Interviewer: How does a binder grip a surface where exposed strands mix small greasy side chains with charged ones that prefer water?

Designer: That is the problem this nanobody faces on its target, a STAS domain-containing protein from Aurantimonadaceae. All structures and binding outcomes here are computed, not measured.

Interviewer: The target sequence is: MPRKSTKASSVEGTVYSLPPVLDLKAATPLVEKLMSLKGQNIVLDASKVERLGTQCVQILIAAAATWKDDMASFAIAEPSDSFTSGLHVLGLTPQAILEKEVAQ

The starting nanobody is: EVQLLESGGGEVQPGGSLRLSCAASGFTFSDYYMSWYRQAPGKQREWVSVIFYSGSAYYAESVKGRFTISRDNAKNTLYLQMSSLRAEDTAVYYCVRLKEDVNLRYPDDYAYWGQGTLVTVKP

Computed backbone of the complex, before any changes:
């Protein structure tokens, strides 16, 4: 929704709170949830994340790319220390994911 | 009981500034997302901004760069600093407590609403 100039009534988005454990078993539920929100602006609340595994990181990166292609915003808010550490293991920062959200 | 009491509304000329406040009581303020909504005459209510527990904030495109939401968890107070005001910003502004996992367009089932404060931007 790249409507910048004429519409005051923008499509409001959804805030989704990421679960505490984002390991391999969480991968399918995470994909299903993100697909249900596709087409909306989203903010993912990462404040409760206690474990972040590689597959869930890859899902978040792919989702950011999907939202960019859809011209919708994708943001990660309040990253916990565990969320940040999980990204760091892969050489990533929360800003790298957030920068993909802003590319529109 | 939960209470949200907005203040700071009034009349202002285009290009002017106002600061809205919302005094919160009856709940643990720091545990909730807080938000501003507005309703212009004859229009549906629209989301303006949300602020997370420790201050991360997001804005509707129509107000981005002009409005700043903030919170003071020690004083249980939510703020909206509005600048570069335009006629289309004329509305009743509502302080809203939001639950996690919220659709910002349709929050009603779990949201708690203040009574609102009127902002009028004169022509």
């Amino acid at each position: 929704m790249p409507r910048k100039s004429t519409k005051a009534s923008s499509v409001e988005g959804t805030v989704y709170s990421l679960p505490p454990v984002l390991d391999l078993k969480a991968a399918t539920p995470l994909v299903e949830k993100l697909m249900s929100l596709k087409g909306q602006n989203i903010v993912l609340d990462a404040s409760k994340v206690e474990r972040l595994g590689t597959q869930c990181v890859q899902i978040l990166i792919a989702a950011a790319a999907t939202w960019k292609d859809d011209m919708a915003s994708f943001a990660i808010a309040e990253p916990s220390d565990s969320f940040t550490s999980g990204l760091h293991v892969l050489g990533l920062t929360p800003q790298a994911i957030l920068e993909k959200e802003v590319a529109q | 009981e939960v209470q949200l009491l907005e203040s700071g509304g009034g009349e202002v000329q285009p290009g002017g500034s106002l600061r809205l406040s919302c005094a919160a009581s009856g709940f643990t303020f720091s545990d909730y997302y807080m938000s501003w909504y507005r309703q212009a005459p004859g229009k549906q209510r629209e989301w303006v901004s949300v602020i997370f527990y420790s201050g991360s904030a997001y804005y509707a495109e129509s107000v981005k760069g002009r409005f700043t939401i903030s919170r003071d968890n020690a004083k249980n107070t939510l703020y909206l600093q509005m600048s570069s005001l335009r006629a289309e910003d004329t509305a009743v502004y509502y302080c809203v407590r939001l639950k996690e996992d919220v659709n910002l367009r349709y929050p009603d089932d779990y949201a708690y609403w203040g009574q609102g404060t009127l902002v009028t931007v004169k022509p």

Numbering is sequential along each chain, with no antibody scheme. How do they meet?

Designer: The binder's CDR3 loop runs along the target from E12 to S17, making backbone hydrogen bonds. Binder residues Y33 in CDR1 and F52 and Y58 in CDR2 cover a patch formed by the target's V15, V43, D45 and A77, while binder S54 and S56 hydrogen-bond to target E78. Each round is compared with the working design, initially this sequence.

Interviewer: Judge N103D, in CDR3: does binding drop?

Designer: No, it is predicted to hold steady. Both asparagine and aspartate only graze the target's G13, T14 and Q40, so the new charge probably has little to act on. N103 stays.

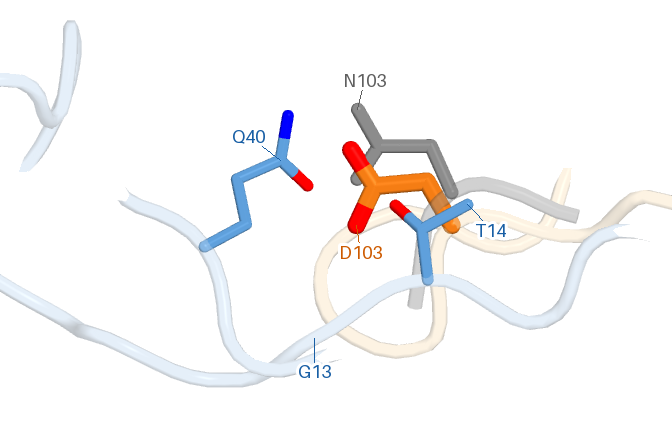
N103D near target G13, T14 and Q40, with the old side chain gray, the new one orange and target residues blue. Each close-up shows one of several predicted models, with close polar atoms joined by dashes; the text goes by what most predictions agree on, which may be fewer bonds.

Interviewer: What would you expect Y33A+N103D to do to binding?

Designer: Probably weaken it greatly, and the prediction gives no reliable pose. Binder Y33 rests against target V15 and D45 and hydrogen-bonds to D45. Since N103D alone is neutral, losing the tyrosine's ring and hydroxyl is the likely cause.

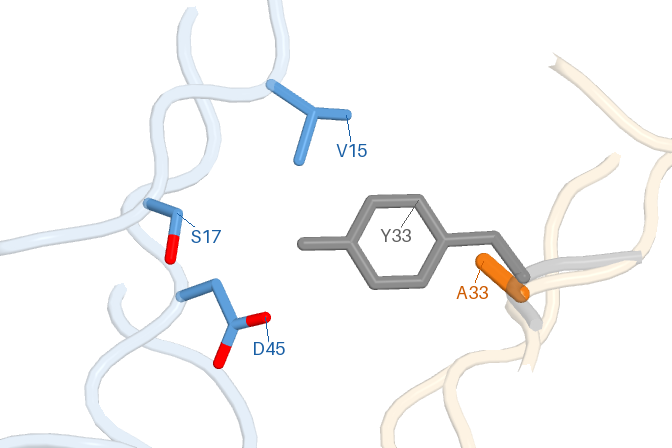
Y33A laid onto the earlier pose, with target V15, S17 and D45.

Interviewer: Should F52H be considered a gain-of-binding variant?

Designer: No, it loses heavily in predicted binding, and its placement becomes uncertain. Binder F52 sits centrally, against target V15, V43, D45, A77 and E78. Histidine keeps a ring but is probably too polar for the valines and alanine there.

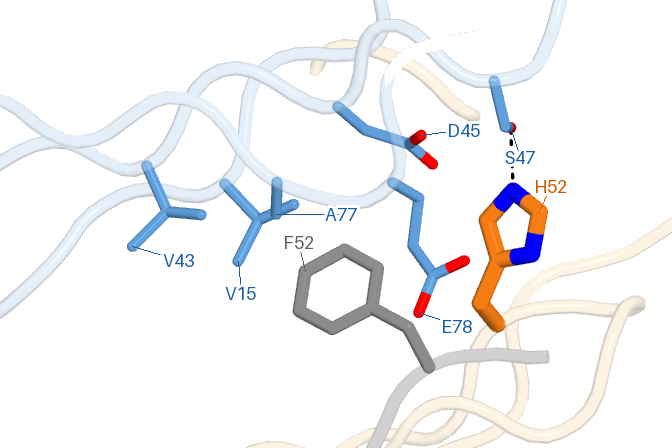
F52H among target V15, V43, D45, A77 and E78.

Interviewer: Does Y53W, next door, reduce affinity?

Designer: Yes, predicted affinity decreases, with no dependable pose. Binder Y53 only brushes target D45, S47, K48 and E78, so its contacts explain little. The larger indole may be hard to accommodate.

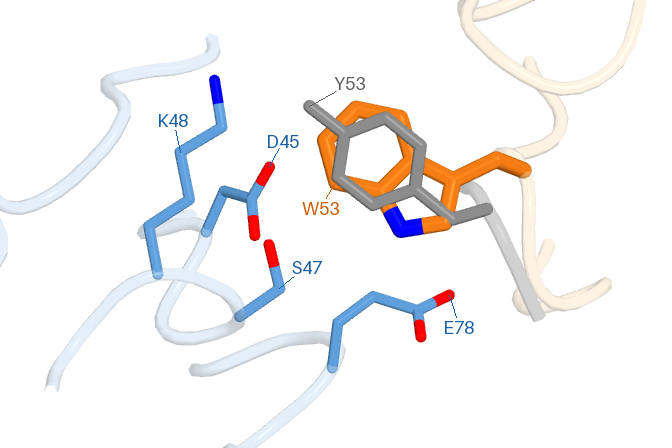
Y53W beside target D45, S47, K48 and E78.

Interviewer: What is the expected affinity change for Y58E?

Designer: None to speak of. Glutamate keeps the tyrosine's contact with target V43 but gives up A77, and binder F52 loses its packing against target D45. A ring seems dispensable at 58, but with no predicted gain, Y58 stays.

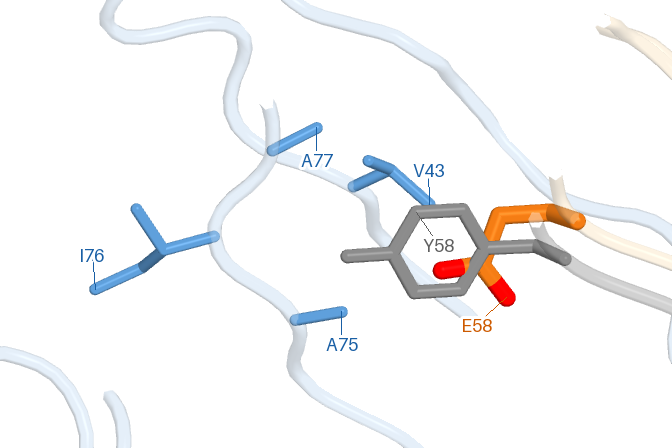
Y58E with target V43, A75, I76 and A77.

Interviewer: How about D101G, in CDR3? Worth it?

Designer: Probably not; binding is predicted to fall sharply, leaving no clear pose. Binder D101 lies against target Y16 and hydrogen-bonds to the backbone of S17. Glycine removes that side chain and may also loosen the loop.

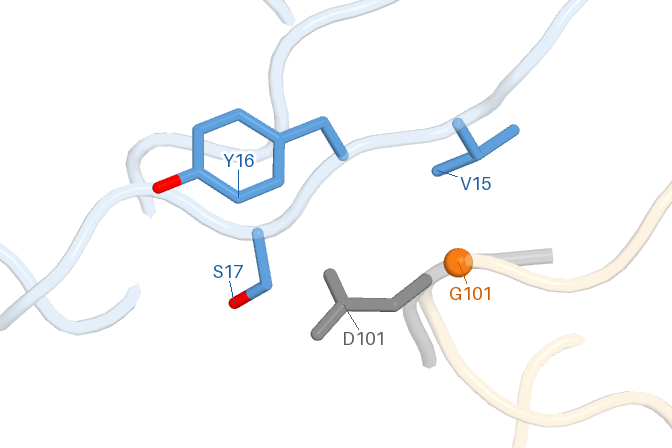
D101G laid onto the earlier pose, with target V15, Y16 and S17.

Interviewer: Judge F52L: does binding drop?

Designer: No, predicted binding climbs, and F52L enters the working design. Leucine only skims target V15, V43, A77 and E78, where phenylalanine packs closely. Binder S54 also trades its side-chain hydrogen bond to target E78 for packing. Lighter contact does not obviously explain a gain, though a smaller hydrophobic residue may let CDR2 settle more comfortably.

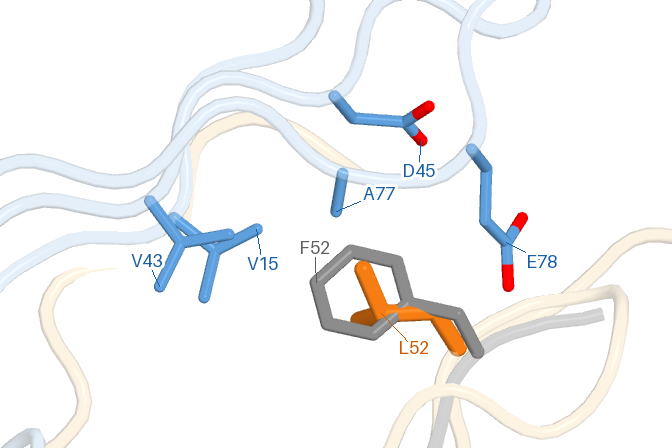
F52L among target V15, V43, D45, A77 and E78.

Interviewer: What would you expect from S54L+R105S, spanning CDR2 and CDR3?

Designer: Stronger predicted binding, so both mutations are carried forward. Binder L54 keeps the serine's packing and backbone hydrogen bond with target E78. At binder position 105, a salt bridge to target E12 becomes a hydrogen bond, and elsewhere binder V102 stops packing against target V15. These contacts leave the gain unexplained, and neither mutation can take sole credit.

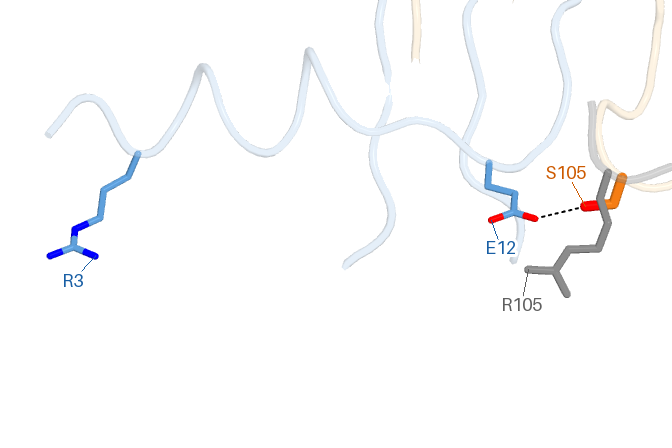
R105S with target R3 and E12.

Interviewer: Is L104Q, in CDR3, a gain-of-binding variant?

Designer: No, a large loss is predicted. Glutamine keeps the backbone bond to target G13 and the packing against G13 and V15, even adding T14. But the pose shifts, binder Y53 loses its packing against target K48, and binder S105 loses its bond to target E12. I infer that a polar amide suits the surface of V15 poorly, despite touching more of the target.

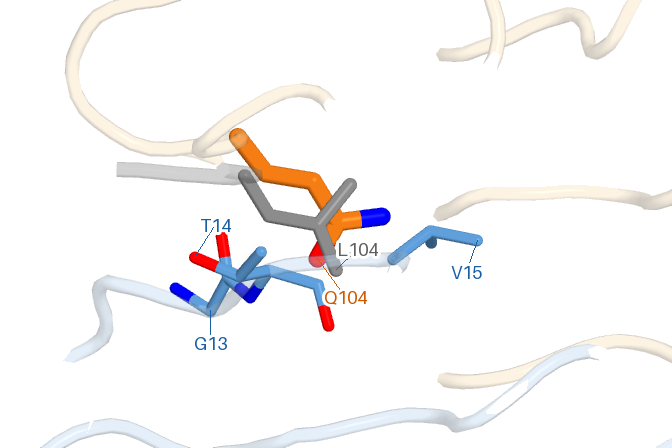
L104Q with target G13, T14 and V15, the old binder laid onto the new pose.

Interviewer: Does Y59F, in CDR2, reduce affinity?

Designer: No, modelled affinity seems steady. Neither residue makes lasting contact with the target, so the hydroxyl probably contributes little. The working design keeps Y59.

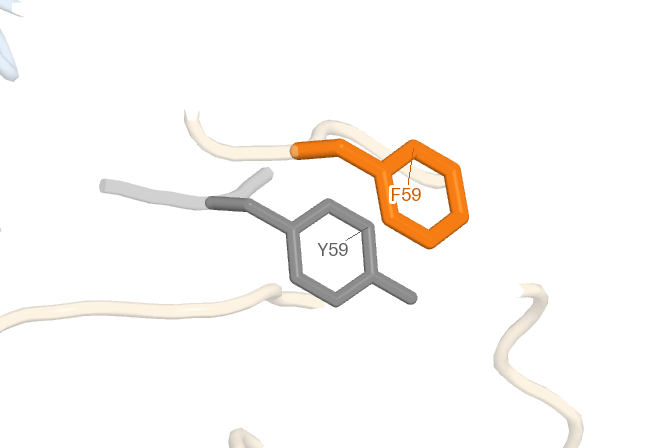
Y59F, with no target residue close enough to draw.

Interviewer: What affinity change is expected for D101S+V102I?

Designer: Essentially none is predicted, and the pair is left behind. In the working design, binder D101 contacts target Y16 and makes a backbone bond with target V15. Serine keeps the Y16 contact and bonds to the backbone of target S17 instead. Binder I102 preserves valine's backbone bond to V15. Set beside glycine, this suggests that 101 needs a side chain more than a charge.

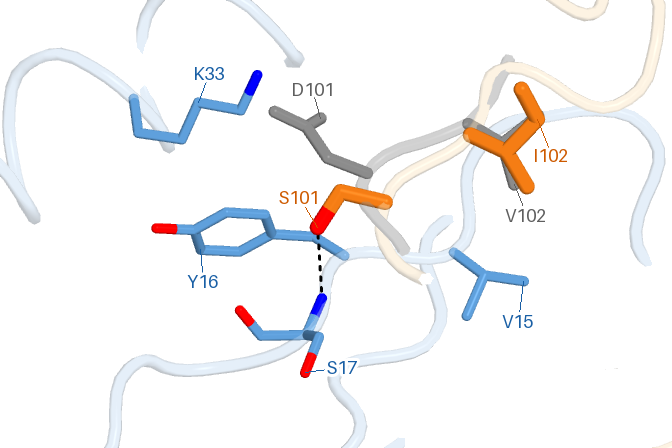
D101S+V102I with target V15, Y16, S17 and K33.

Interviewer: Consider G55N+S56N, in CDR2. Worth it?

Designer: Probably not; predicted binding falls steeply. Binder G55 and S56 both offer backbone hydrogen bonds to target E78, and both bonds vanish, although N56 still packs there and bonds through its side chain. The turn may need these small residues to wrap around the glutamate, but the two mutations' effects cannot be separated.

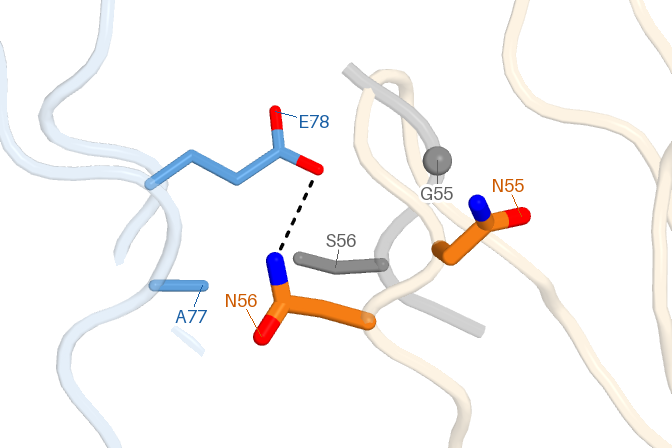
G55N+S56N beside target A77 and E78.

Interviewer: Judge V102N: does binding drop?

Designer: Yes, it is predicted to drop. The backbone bond to target V15 survives, while binder S105 loses its hydrogen bond to target E12. Valine and isoleucine both favor an extended backbone, so asparagine may support this stretch of CDR3 less well.

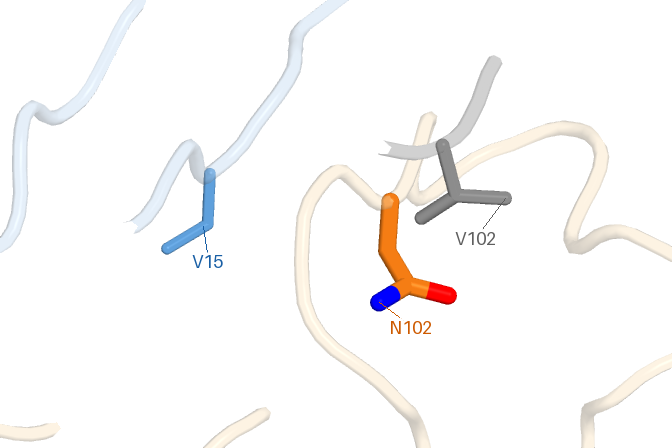
V102N beside target V15.

Interviewer: What would you expect L52G+Y53M to do to binding?

Designer: I would expect it to weaken binding severely, with no trustworthy pose. In the working design, binder L52 now presses against target D45 and E78. Binder Y53 lies against D45 and K48 and bonds to E78 through its backbone. Removing the leucine side chain and the neighboring ring plausibly hollows out the interface, though either might dominate.

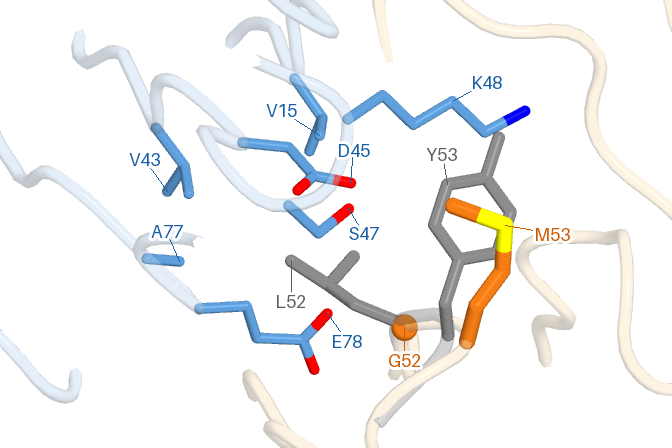
L52G+Y53M laid onto the earlier pose, with target V15, D45, K48 and E78.

Interviewer: Should L52Y+N103G count as a gain-of-binding variant?

Designer: No, predicted binding is far weaker, and the binder cannot be placed reliably. Tyrosine adds bulk and a hydroxyl where leucine meets target D45 and E78. Binder N103 hardly reaches the target, but glycine could make CDR3 floppier, so the blame remains unassigned.

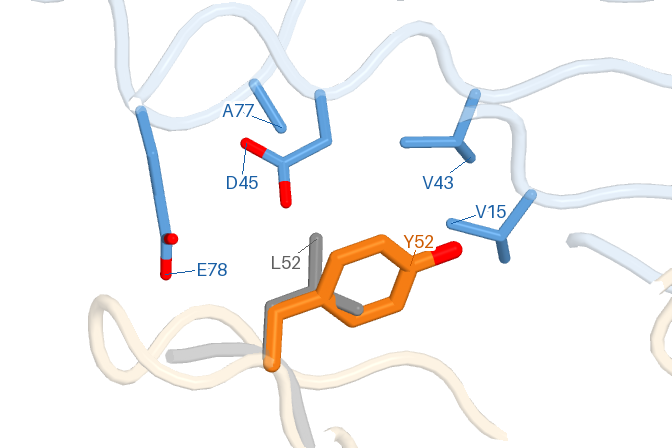
L52Y laid onto the earlier pose, with target V15, V43, D45 and E78.

Interviewer: Does L52K reduce affinity?

Designer: Yes, computed affinity decreases greatly, and no convincing pose remains. Leucine's neighbors, target D45 and E78, might seem to invite a positive charge. But target V15, V43 and A77 line the same spot, and stripping water from lysine there probably costs more than a salt bridge repays.

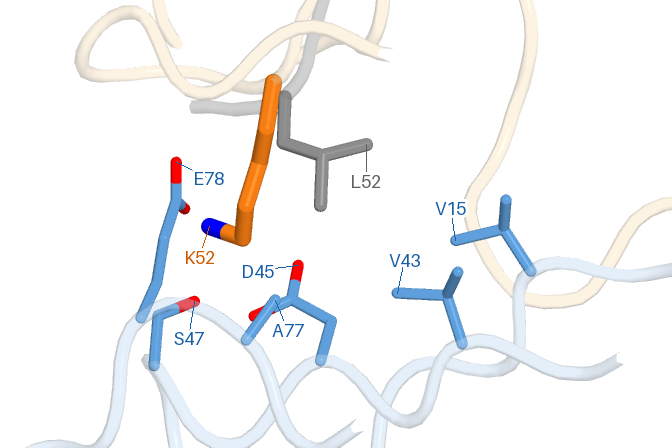
L52K laid onto the earlier pose, with target V15, V43, D45, A77 and E78.

Interviewer: What is the expected affinity change for L52D+D101S?

Designer: A large predicted decrease, with the pose unresolved. Aspartate would put a negative charge where leucine meets the target's acidic D45 and E78. That is the likelier culprit, since binder S101 keeps its contact with target Y16 in the earlier neutral pair, but neither mutation appears alone.

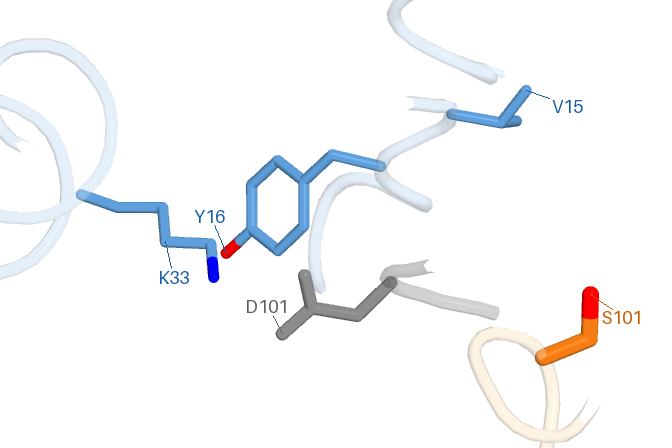
D101S laid onto the earlier pose, with target V15, Y16 and K33.

Interviewer: How about Y53I+V102L? Worth it?

Designer: Probably not; binding is predicted to fall a long way. Binder I53 merely grazes target E78, losing the tyrosine's backbone bond there and its packing against D45 and K48. Binder L102 keeps the backbone bond to target V15. The contacts point to position 53, though leucine at 102 may contribute, and neither mutation is seen alone.

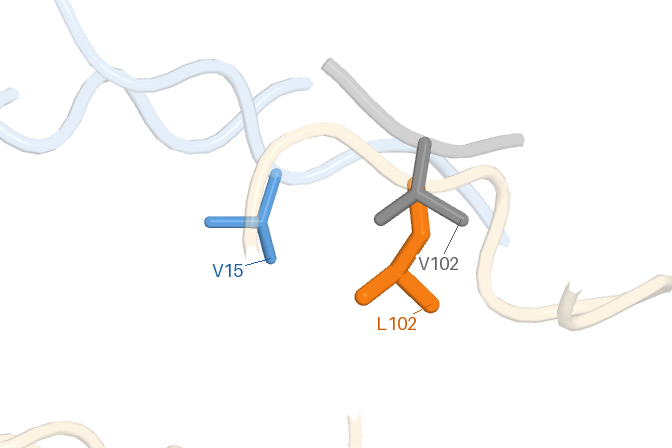
V102L beside target V15.

Interviewer: Judge E100D, in CDR3: does binding drop?

Designer: No, predicted binding climbs, and the mutation joins the working design. Aspartate keeps glutamate's packing against target S17 and adds a backbone-to-backbone hydrogen bond with it, while binder D101 loses its backbone bond to target V15. The charge is unchanged, so the shorter side chain may help the loop align with the strand.

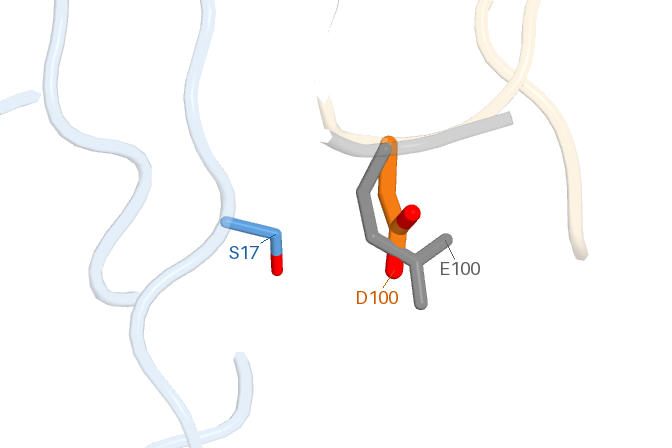
E100D beside target S17.

Interviewer: Which design comes out best overall?

Designer: The best is F52L+S54L+E100D+R105S, predicted to bind far better than the start, with a confidently modelled interface. Its sequence is: EVQLLESGGGEVQPGGSLRLSCAASGFTFSDYYMSWYRQAPGKQREWVSVILYLGSAYYAESVKGRFTISRDNAKNTLYLQMSSLRAEDTAVYYCVRLKDDVNLSYPDDYAYWGQGTLVTVKP

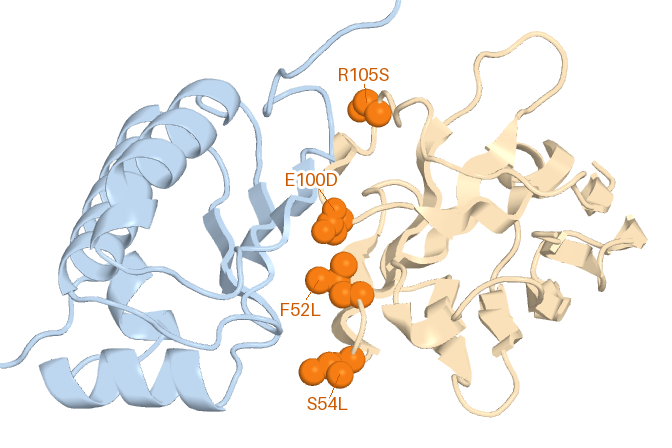
The final complex, with the target pale blue, the binder pale orange and side chains that differ from the start as orange spheres.

Interviewer: What does this target want from a binder?

Designer: The predictions favor a moderately sized hydrophobic residue at binder position 52, with leucine ahead of phenylalanine, flanked by tyrosines at 33 and 53 over target V15, D45 and K48. They favor a CDR2 turn that holds target E78 through backbone bonds from binder 54 to 56, keeping G55 and S56.

In CDR3, they favor backbone pairing with target G13, V15 and S17, supported by aspartate at binder 100, a small polar side chain at 101, valine or perhaps isoleucine at 102, and leucine at 104. Binder D101 also forms a salt bridge with target K33 in the final model. Binder positions 58, 59 and 103 each tolerate a substitution without predicted gain. The predictions disfavor polar or charged residues at 52, losing either flanking tyrosine, glycine at 101, and amides at 102 or 104.